# Reshaping a minibinder for a SecDF P1 head subdomain

The target is a SecDF P1 head subdomain-containing protein from Psychrobacter.

Target sequence: MKRTISLTIVCFLALTACTGANSLQASTDCRNVSPYDEIANDGIYLIDSTVHEQTENTAVVVGDPLVKYGDIESVELYPDEDNQLSIYFTIDFETGIKLSGITQRHISEYMALVLDNRIVNVSQIQAAINTSFILSRFNSNQEAEQIYSKIKCNIK

Starting minibinder: NDDEVEGYFYLEEDVDEDGNKIYIVEAELVRKDEDGDDEYFDMEREMTEDKLKKLVKEYPNIKPIEQ

Co-folded model of the target and the binder:
Amino acid sequence: MKRTISLTIVCFLALTACTGANSLQASTDCRNVSPYDEIANDGIYLIDSTVHEQTENTAVVVGDPLVKYGDIESVELYPDEDNQLSIYFTIDFETGIKLSGITQRHISEYMALVLDNRIVNVSQIQAAINTSFILSRFNSNQEAEQIYSKIKCNIK
Amino acid sequence: NDDEVEGYFYLEEDVDEDGNKIYIVEAELVRKDEDGDDEYFDMEREMTEDKLKKLVKEYPNIKPIEQ
């Protein structure tokens, strides 16, 4: 029994709703994104585990960045089941080898994404990660799109 | 320490869109976890021959295996 006809109708209506959300894809238009100058401190850091609250406003980064901004090779927007945007990162292979060891030793601790010298995302290390990973739970889809666009348009 | 990573780089020659020689590198790696047990992890990436040579030099305990 083939069920393709009913799925086609549903997909067409979902595409209409997705086209209403095409503002999410407009984030790839680099003409409207300010050029990003490399800032030496931007990247992904461990967060000091002795700080009681692990939020963007309270977290303290420690050490050198685990992932420098220049190590980022690609980013993609990735909506979850609730249409909350996540950013899928792919990083330099050699950095990925180093990241896997560090994150394996710091499971349950937290990482911060620092952009423009500001913590813009805090995520818990739930397993060792290497050359690809997802950062989730941005403050809003609009902020996730702005972060994505800034990174995407400055990847060389 | 990252110097303690062991394993294999499985190498497959290929060409990019412009006809330049590249390698598809599949890494099957192992390190000790905090309890001293082996932890295995896999990675895959395309890269140039020059980048591959640098990578192999930096990780002497990872053996390159040509396919």

All structures and binding effects described here are inferred by computation, and none has been observed experimentally.

## 1. A27D and L29F

What happens when the binder's second strand takes A27D and L29F? The mutant comes out behind in the prediction, with no reliable pose. Originally, A27 lies against target F93 and L29 against target I97. A charge beside an aromatic ring could be costly, as could extra bulk, but their effects cannot be separated. The starting sequence remains the working design.

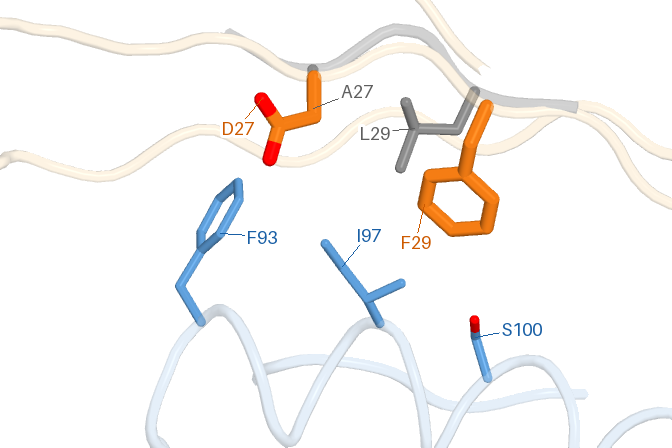
A27D and L29F overlaid on the earlier pose near target F93, I97 and S100, with old side chains gray, new ones orange and target residues blue. In every panel, a dashed line is a polar contact in that particular model; the description keeps to bonds found in a majority of the models.

## 2. R31T and R45N

How does the binder fare with R31T in strand 2 and R45N in strand 3? Predicted affinity decreases, and both are dropped. R31 had hydrogen-bonded to target S100 and the I97 backbone, while R45 formed a salt bridge with target E73 and a hydrogen bond to the I91 backbone. Shorter, uncharged replacements may not sustain that network, though the mutant's placement is too uncertain to tell.

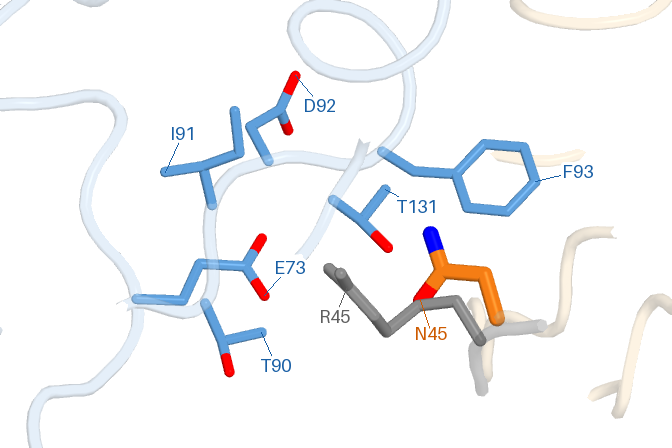
R45N overlaid on the earlier pose beside target E73, I91 and F93.

## 3. V25I

What does one extra carbon do in strand 2? V25I is predicted to be neutral. Isoleucine reaches target F93, where valine had no steady contact, and binder K54 gains a salt bridge to target E94. Meanwhile, binder R31 leaves target G101. These changes bring no net advantage, so valine stays.

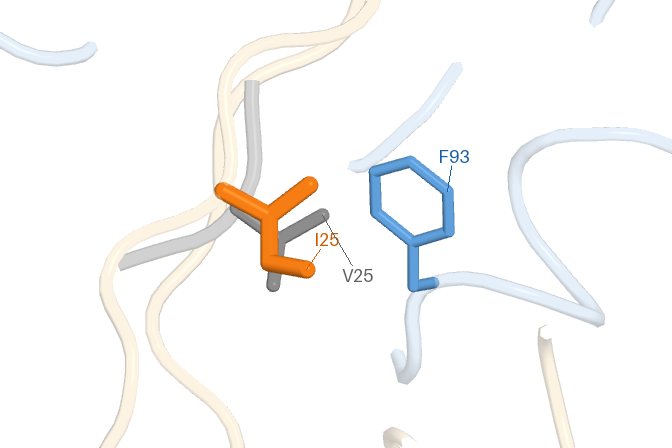
V25I beside target F93.

## 4. L55I and E58L

How does the binder's helix respond to L55I and E58L? Predicted affinity is essentially unchanged, and neither is kept. I55 retains target F93 but loses E94, while L58 only grazes E94. Removing the like-charge pairing of binder E58 with target E94 may help, but binder L29 also loses its contact with target I97, perhaps offsetting any gain.

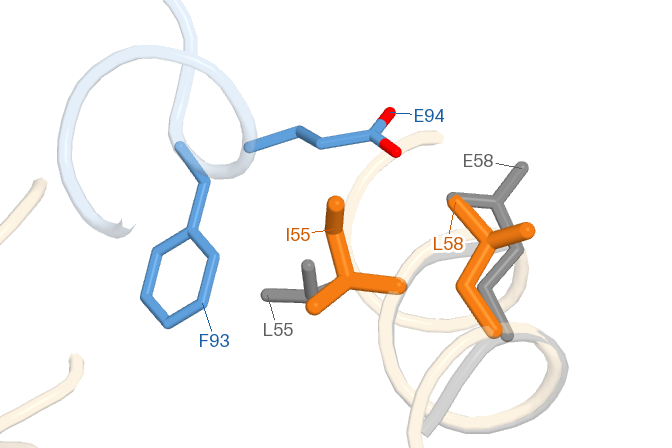
L55I and E58L near target F93 and E94.

## 5. R31W and E58K

What about R31W together with E58K? The mutant comes out level in the prediction, so the working design stands. K58 forms a salt bridge with target E94, though it also approaches the positive target K98. W31 gives up arginine's hydrogen bonds and merely brushes the target helix. The binder settles differently, its F41 gaining target F93 and G96 as its M43 loses I97. Gains and losses plausibly cancel.

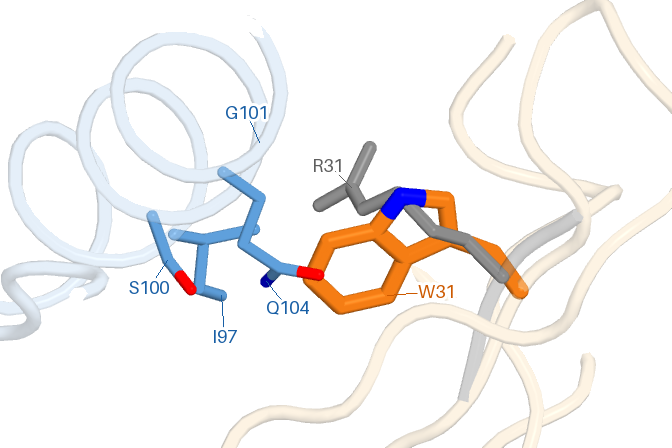
R31W near target I97, S100, G101 and Q104.

## 6. E26D

Does shortening an acid in strand 2 matter? E26D is neutral in silico and is not retained. Neither side chain holds a steady contact with the target, and binder R31 simply trades its hydrogen bond to the target I97 backbone for one to the S100 backbone.

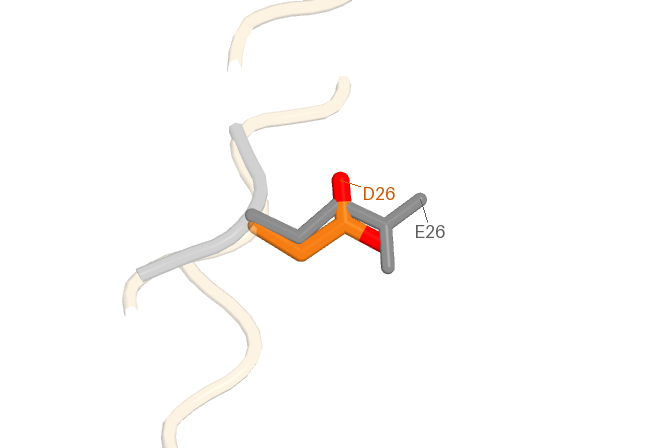
E26D, with no target residue close enough to be drawn.

## 7. E28D and E58D

What follows from shortening two other acids, with E28D and E58D? Predicted affinity increases, and this mutant becomes the working design. Position 28, in strand 2, has no lasting target contact before or after. In the helix, D58 now rests against target E94, although their like charges remain close, and binder F41 gains target I97. A snugger fit may explain the result, but neither mutation can claim it alone.

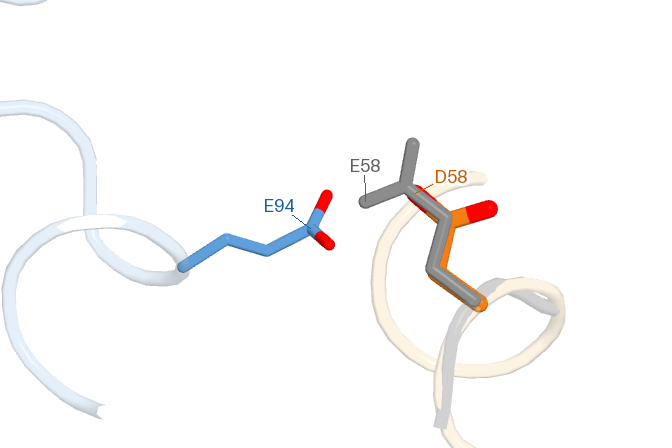
E58D beside target E94.

## 8. D33M

What does D33M do in a binder loop? It outperforms the working design by a wide margin in silico and is carried forward. The contacts do not explain why. Neither residue steadily engages the target, and binder A27, R31 and E34 lose contacts with target F93, G101 and R105, respectively. Removing a charge from this acidic loop might favor a useful conformation, but that is conjecture.

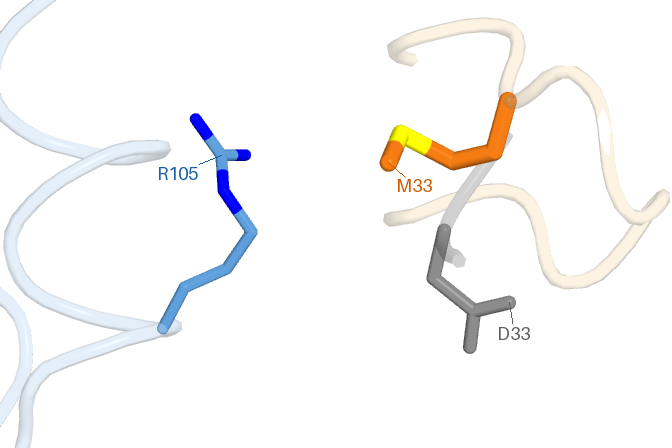
D33M, with target R105 nearby.

## 9. E46P and D58S

How do E46P in strand 3 and D58S in the helix fare together? Predicted affinity is much lower, no dependable pose emerges, and both are discarded. E46 had no steady target contact, but proline lacks a backbone NH and could distort the strand next to binder R45. D58 had touched target E94, yet earlier mutants tolerated leucine and lysine there, making proline the likelier, though unproven, cause.

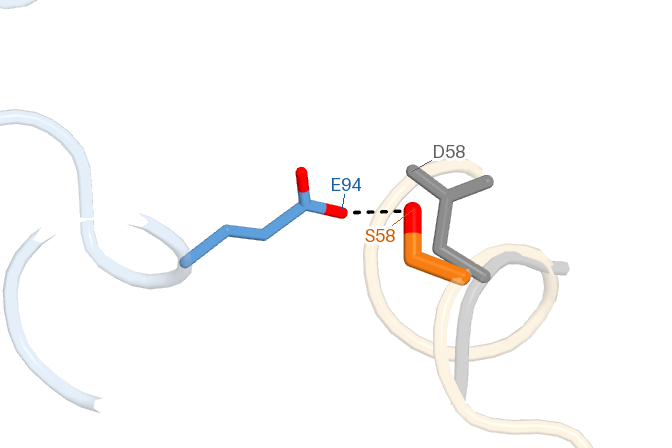
D58S and target E94.

## 10. F41Y and D42P

What if strand 3 takes F41Y and D42P instead? The pair is predicted to be strongly deleterious and is set aside. F41 had leaned on target I97, while D42 only skimmed target T4, S6, L7 and N130. Tyrosine adds a polar hydroxyl near a hydrophobic contact, and proline may disrupt the strand. Without a trustworthy pose, either explanation remains possible.

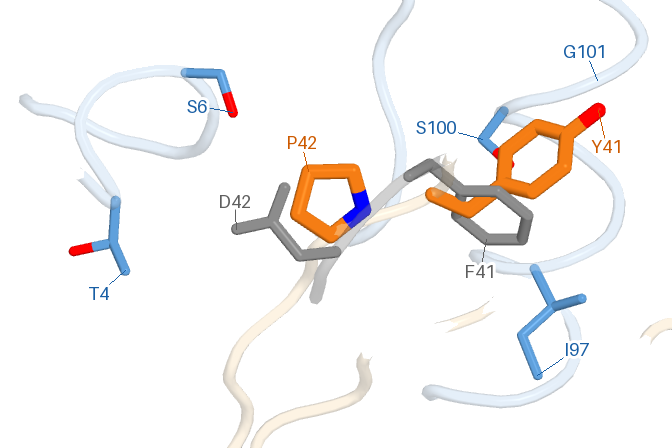
D42P and F41Y overlaid on the earlier pose near target T4, S6, I97 and S100.

## 11. M43I and L55H

Where do M43I in strand 3 and L55H in the helix leave the binder? Far behind in the prediction, so neither is adopted. I43 keeps target F93 and N130 and adds T131, but loses G96 and I97. H55 keeps F93 but loses both its packing and its backbone hydrogen bond with target E94. The pose moves, and binder K54 loses its salt bridge to E94. Together, the mutations appear to loosen the hold on the target helix.

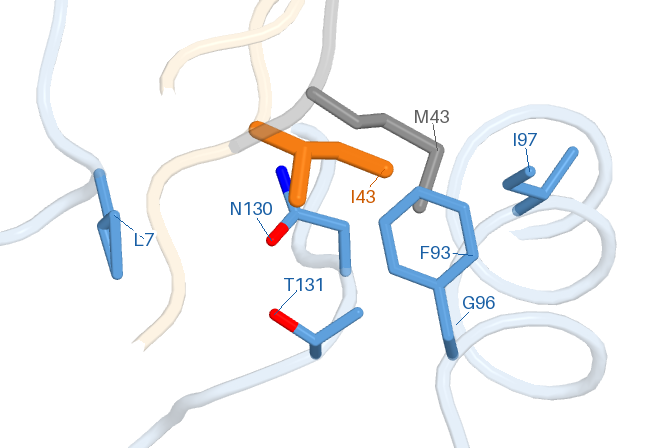
M43I among target F93, G96, I97, N130 and T131.

## 12. R31K and Y59L

What comes of pairing R31K with Y59L, just past the binder's helix? Predicted affinity decreases sharply, the placement becomes uncertain, and the working design stays. Lysine keeps the charge but lacks the guanidinium group that bonded to target S100 and the I97 backbone. Leucine removes the ring that covered target E94 and I97. Since R31W was tolerated alongside E58K, losing arginine need not be the whole explanation.

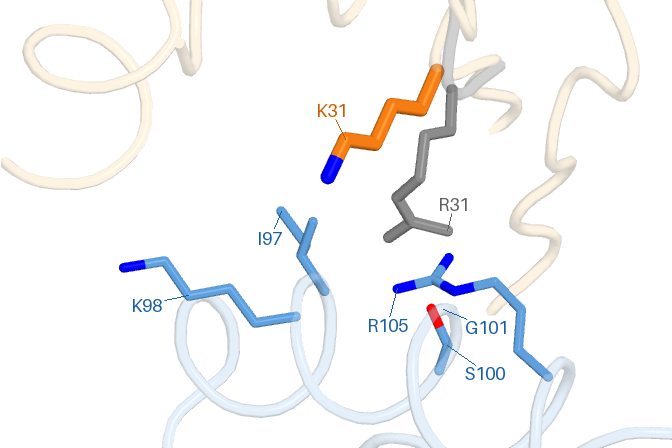
R31K overlaid on the earlier pose near target I97, S100 and R105.

## 13. D2S and D42S

What is the effect of two serines, D2S near the N-terminus and D42S in strand 3? The mutant underperforms badly in silico and is not kept. Position 2 loses its salt bridge to target R105, while S42 makes only a glancing contact with target N130. Binder R31 also loses its hydrogen bond to target S100. The lost polar interactions may be responsible, but neither mutation is tested alone.

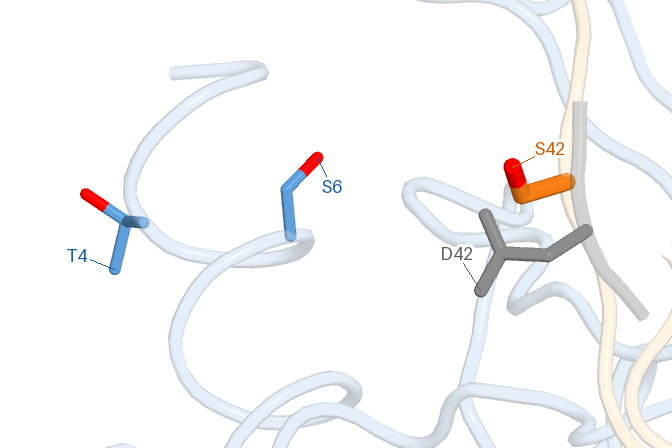
D42S near target T4 and S6.

## 14. E26L and D42E

How does E26L in strand 2 combine with D42E in strand 3? Predicted affinity is higher, and both enter the working design. L26, like the glutamate before it, has no steady target contact. Where D42 only skimmed the target, E42 hydrogen-bonds through its backbone to target N130, and binder E39 gains contact with target Q104. Strand 3 may be better seated, though the credit belongs to the pair.

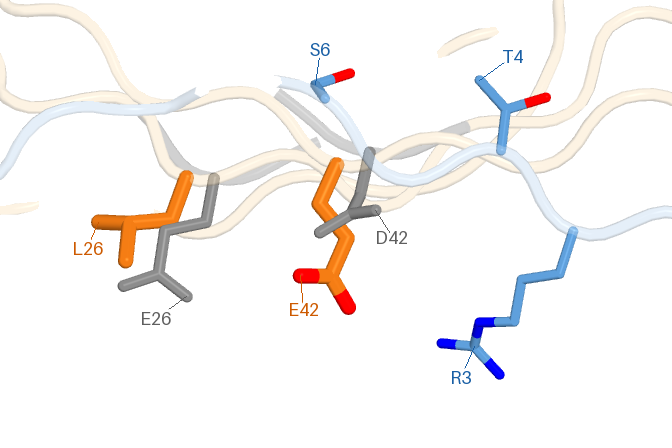
D42E and E26L, with target R3, T4 and S6.

## 15. M43I

What does M43I do by itself? It is predicted to be strongly deleterious, so methionine stays. Isoleucine touches target F93, I97, N130 and T131 but misses G96, as it did alongside L55H. Binder V25 also loses target F93, and binder R45 and L55 lose hydrogen bonds to target T90 and E94, respectively. Methionine's long, flexible chain probably fits where a branched one unsettles neighboring contacts.

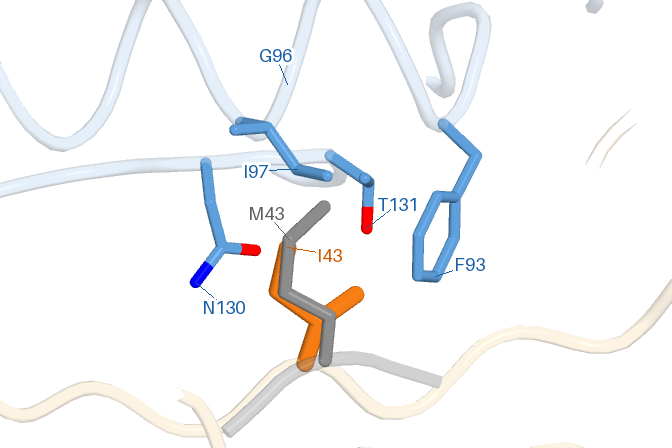
M43I surrounded by target F93, G96, I97, N130 and T131.

## 16. R45N

And what does R45N do by itself? The mutant comes out far behind in the prediction, and arginine is retained. Asparagine still touches target F93 and T131 and bonds to the I91 backbone, but loses the E73 salt bridge and the T90 hydrogen bond. The binder shifts, and its K51 loses a salt bridge to target D92. Arginine's reach and charge both seem to matter, consistent with the earlier setback for R31T with R45N.

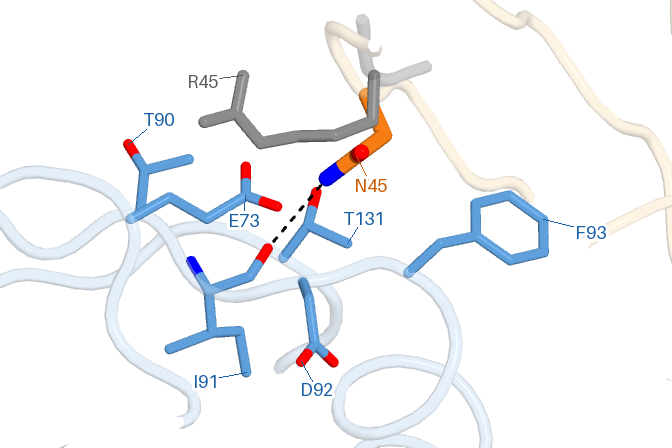
R45N near target E73, T90, I91, F93 and T131.

## What the target wants

The best design is the mutant from trial 14, which carries E26L, E28D, D33M, D42E and E58D. It has a confidently modelled interface and comes out far ahead of the start in the prediction.

Final sequence: NDDEVEGYFYLEEDVDEDGNKIYIVLADLVRKMEDGDDEYFEMEREMTEDKLKKLVKDYPNIKPIEQ

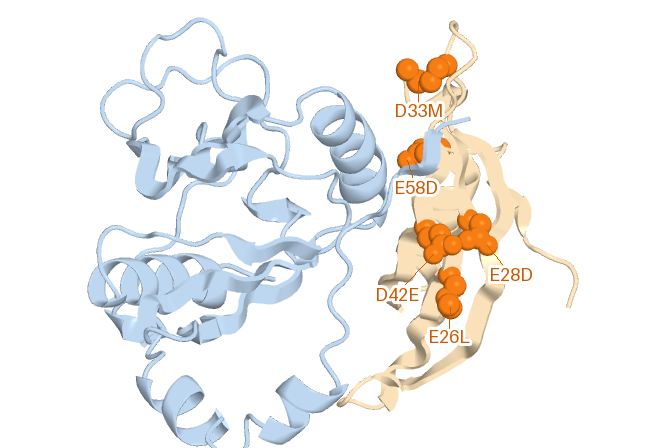
The final complex, with the target pale blue, the binder pale orange and side chains that differ from the start as orange spheres.

The predictions favor hydrophobic cover for target F93 and I97. Binder V25, M47 and L55 meet F93, while V5, L29, F41 and Y59 meet I97. Binder M43 spans both and reaches target G96, and flexible methionine is strongly preferred there to isoleucine.

Around this patch, the predictions favor a long, positive side chain at binder position 45, where arginine engages target E73, T90 and I91. Binder K51 pairs with target E73 and D92, and K54 with E94, while R31 bonds to the target I97 backbone and the E42 backbone to target N130. Methionine is favored at binder position 33, for reasons the contacts leave open.

The clearest changes to avoid are M43I and R45N. Prolines in strand 3, A27D with L29F, R31K with Y59L, and D2S with D42S are also disfavored, though on evidence from paired mutations only. An added contact or a matched charge does not by itself guarantee higher predicted affinity.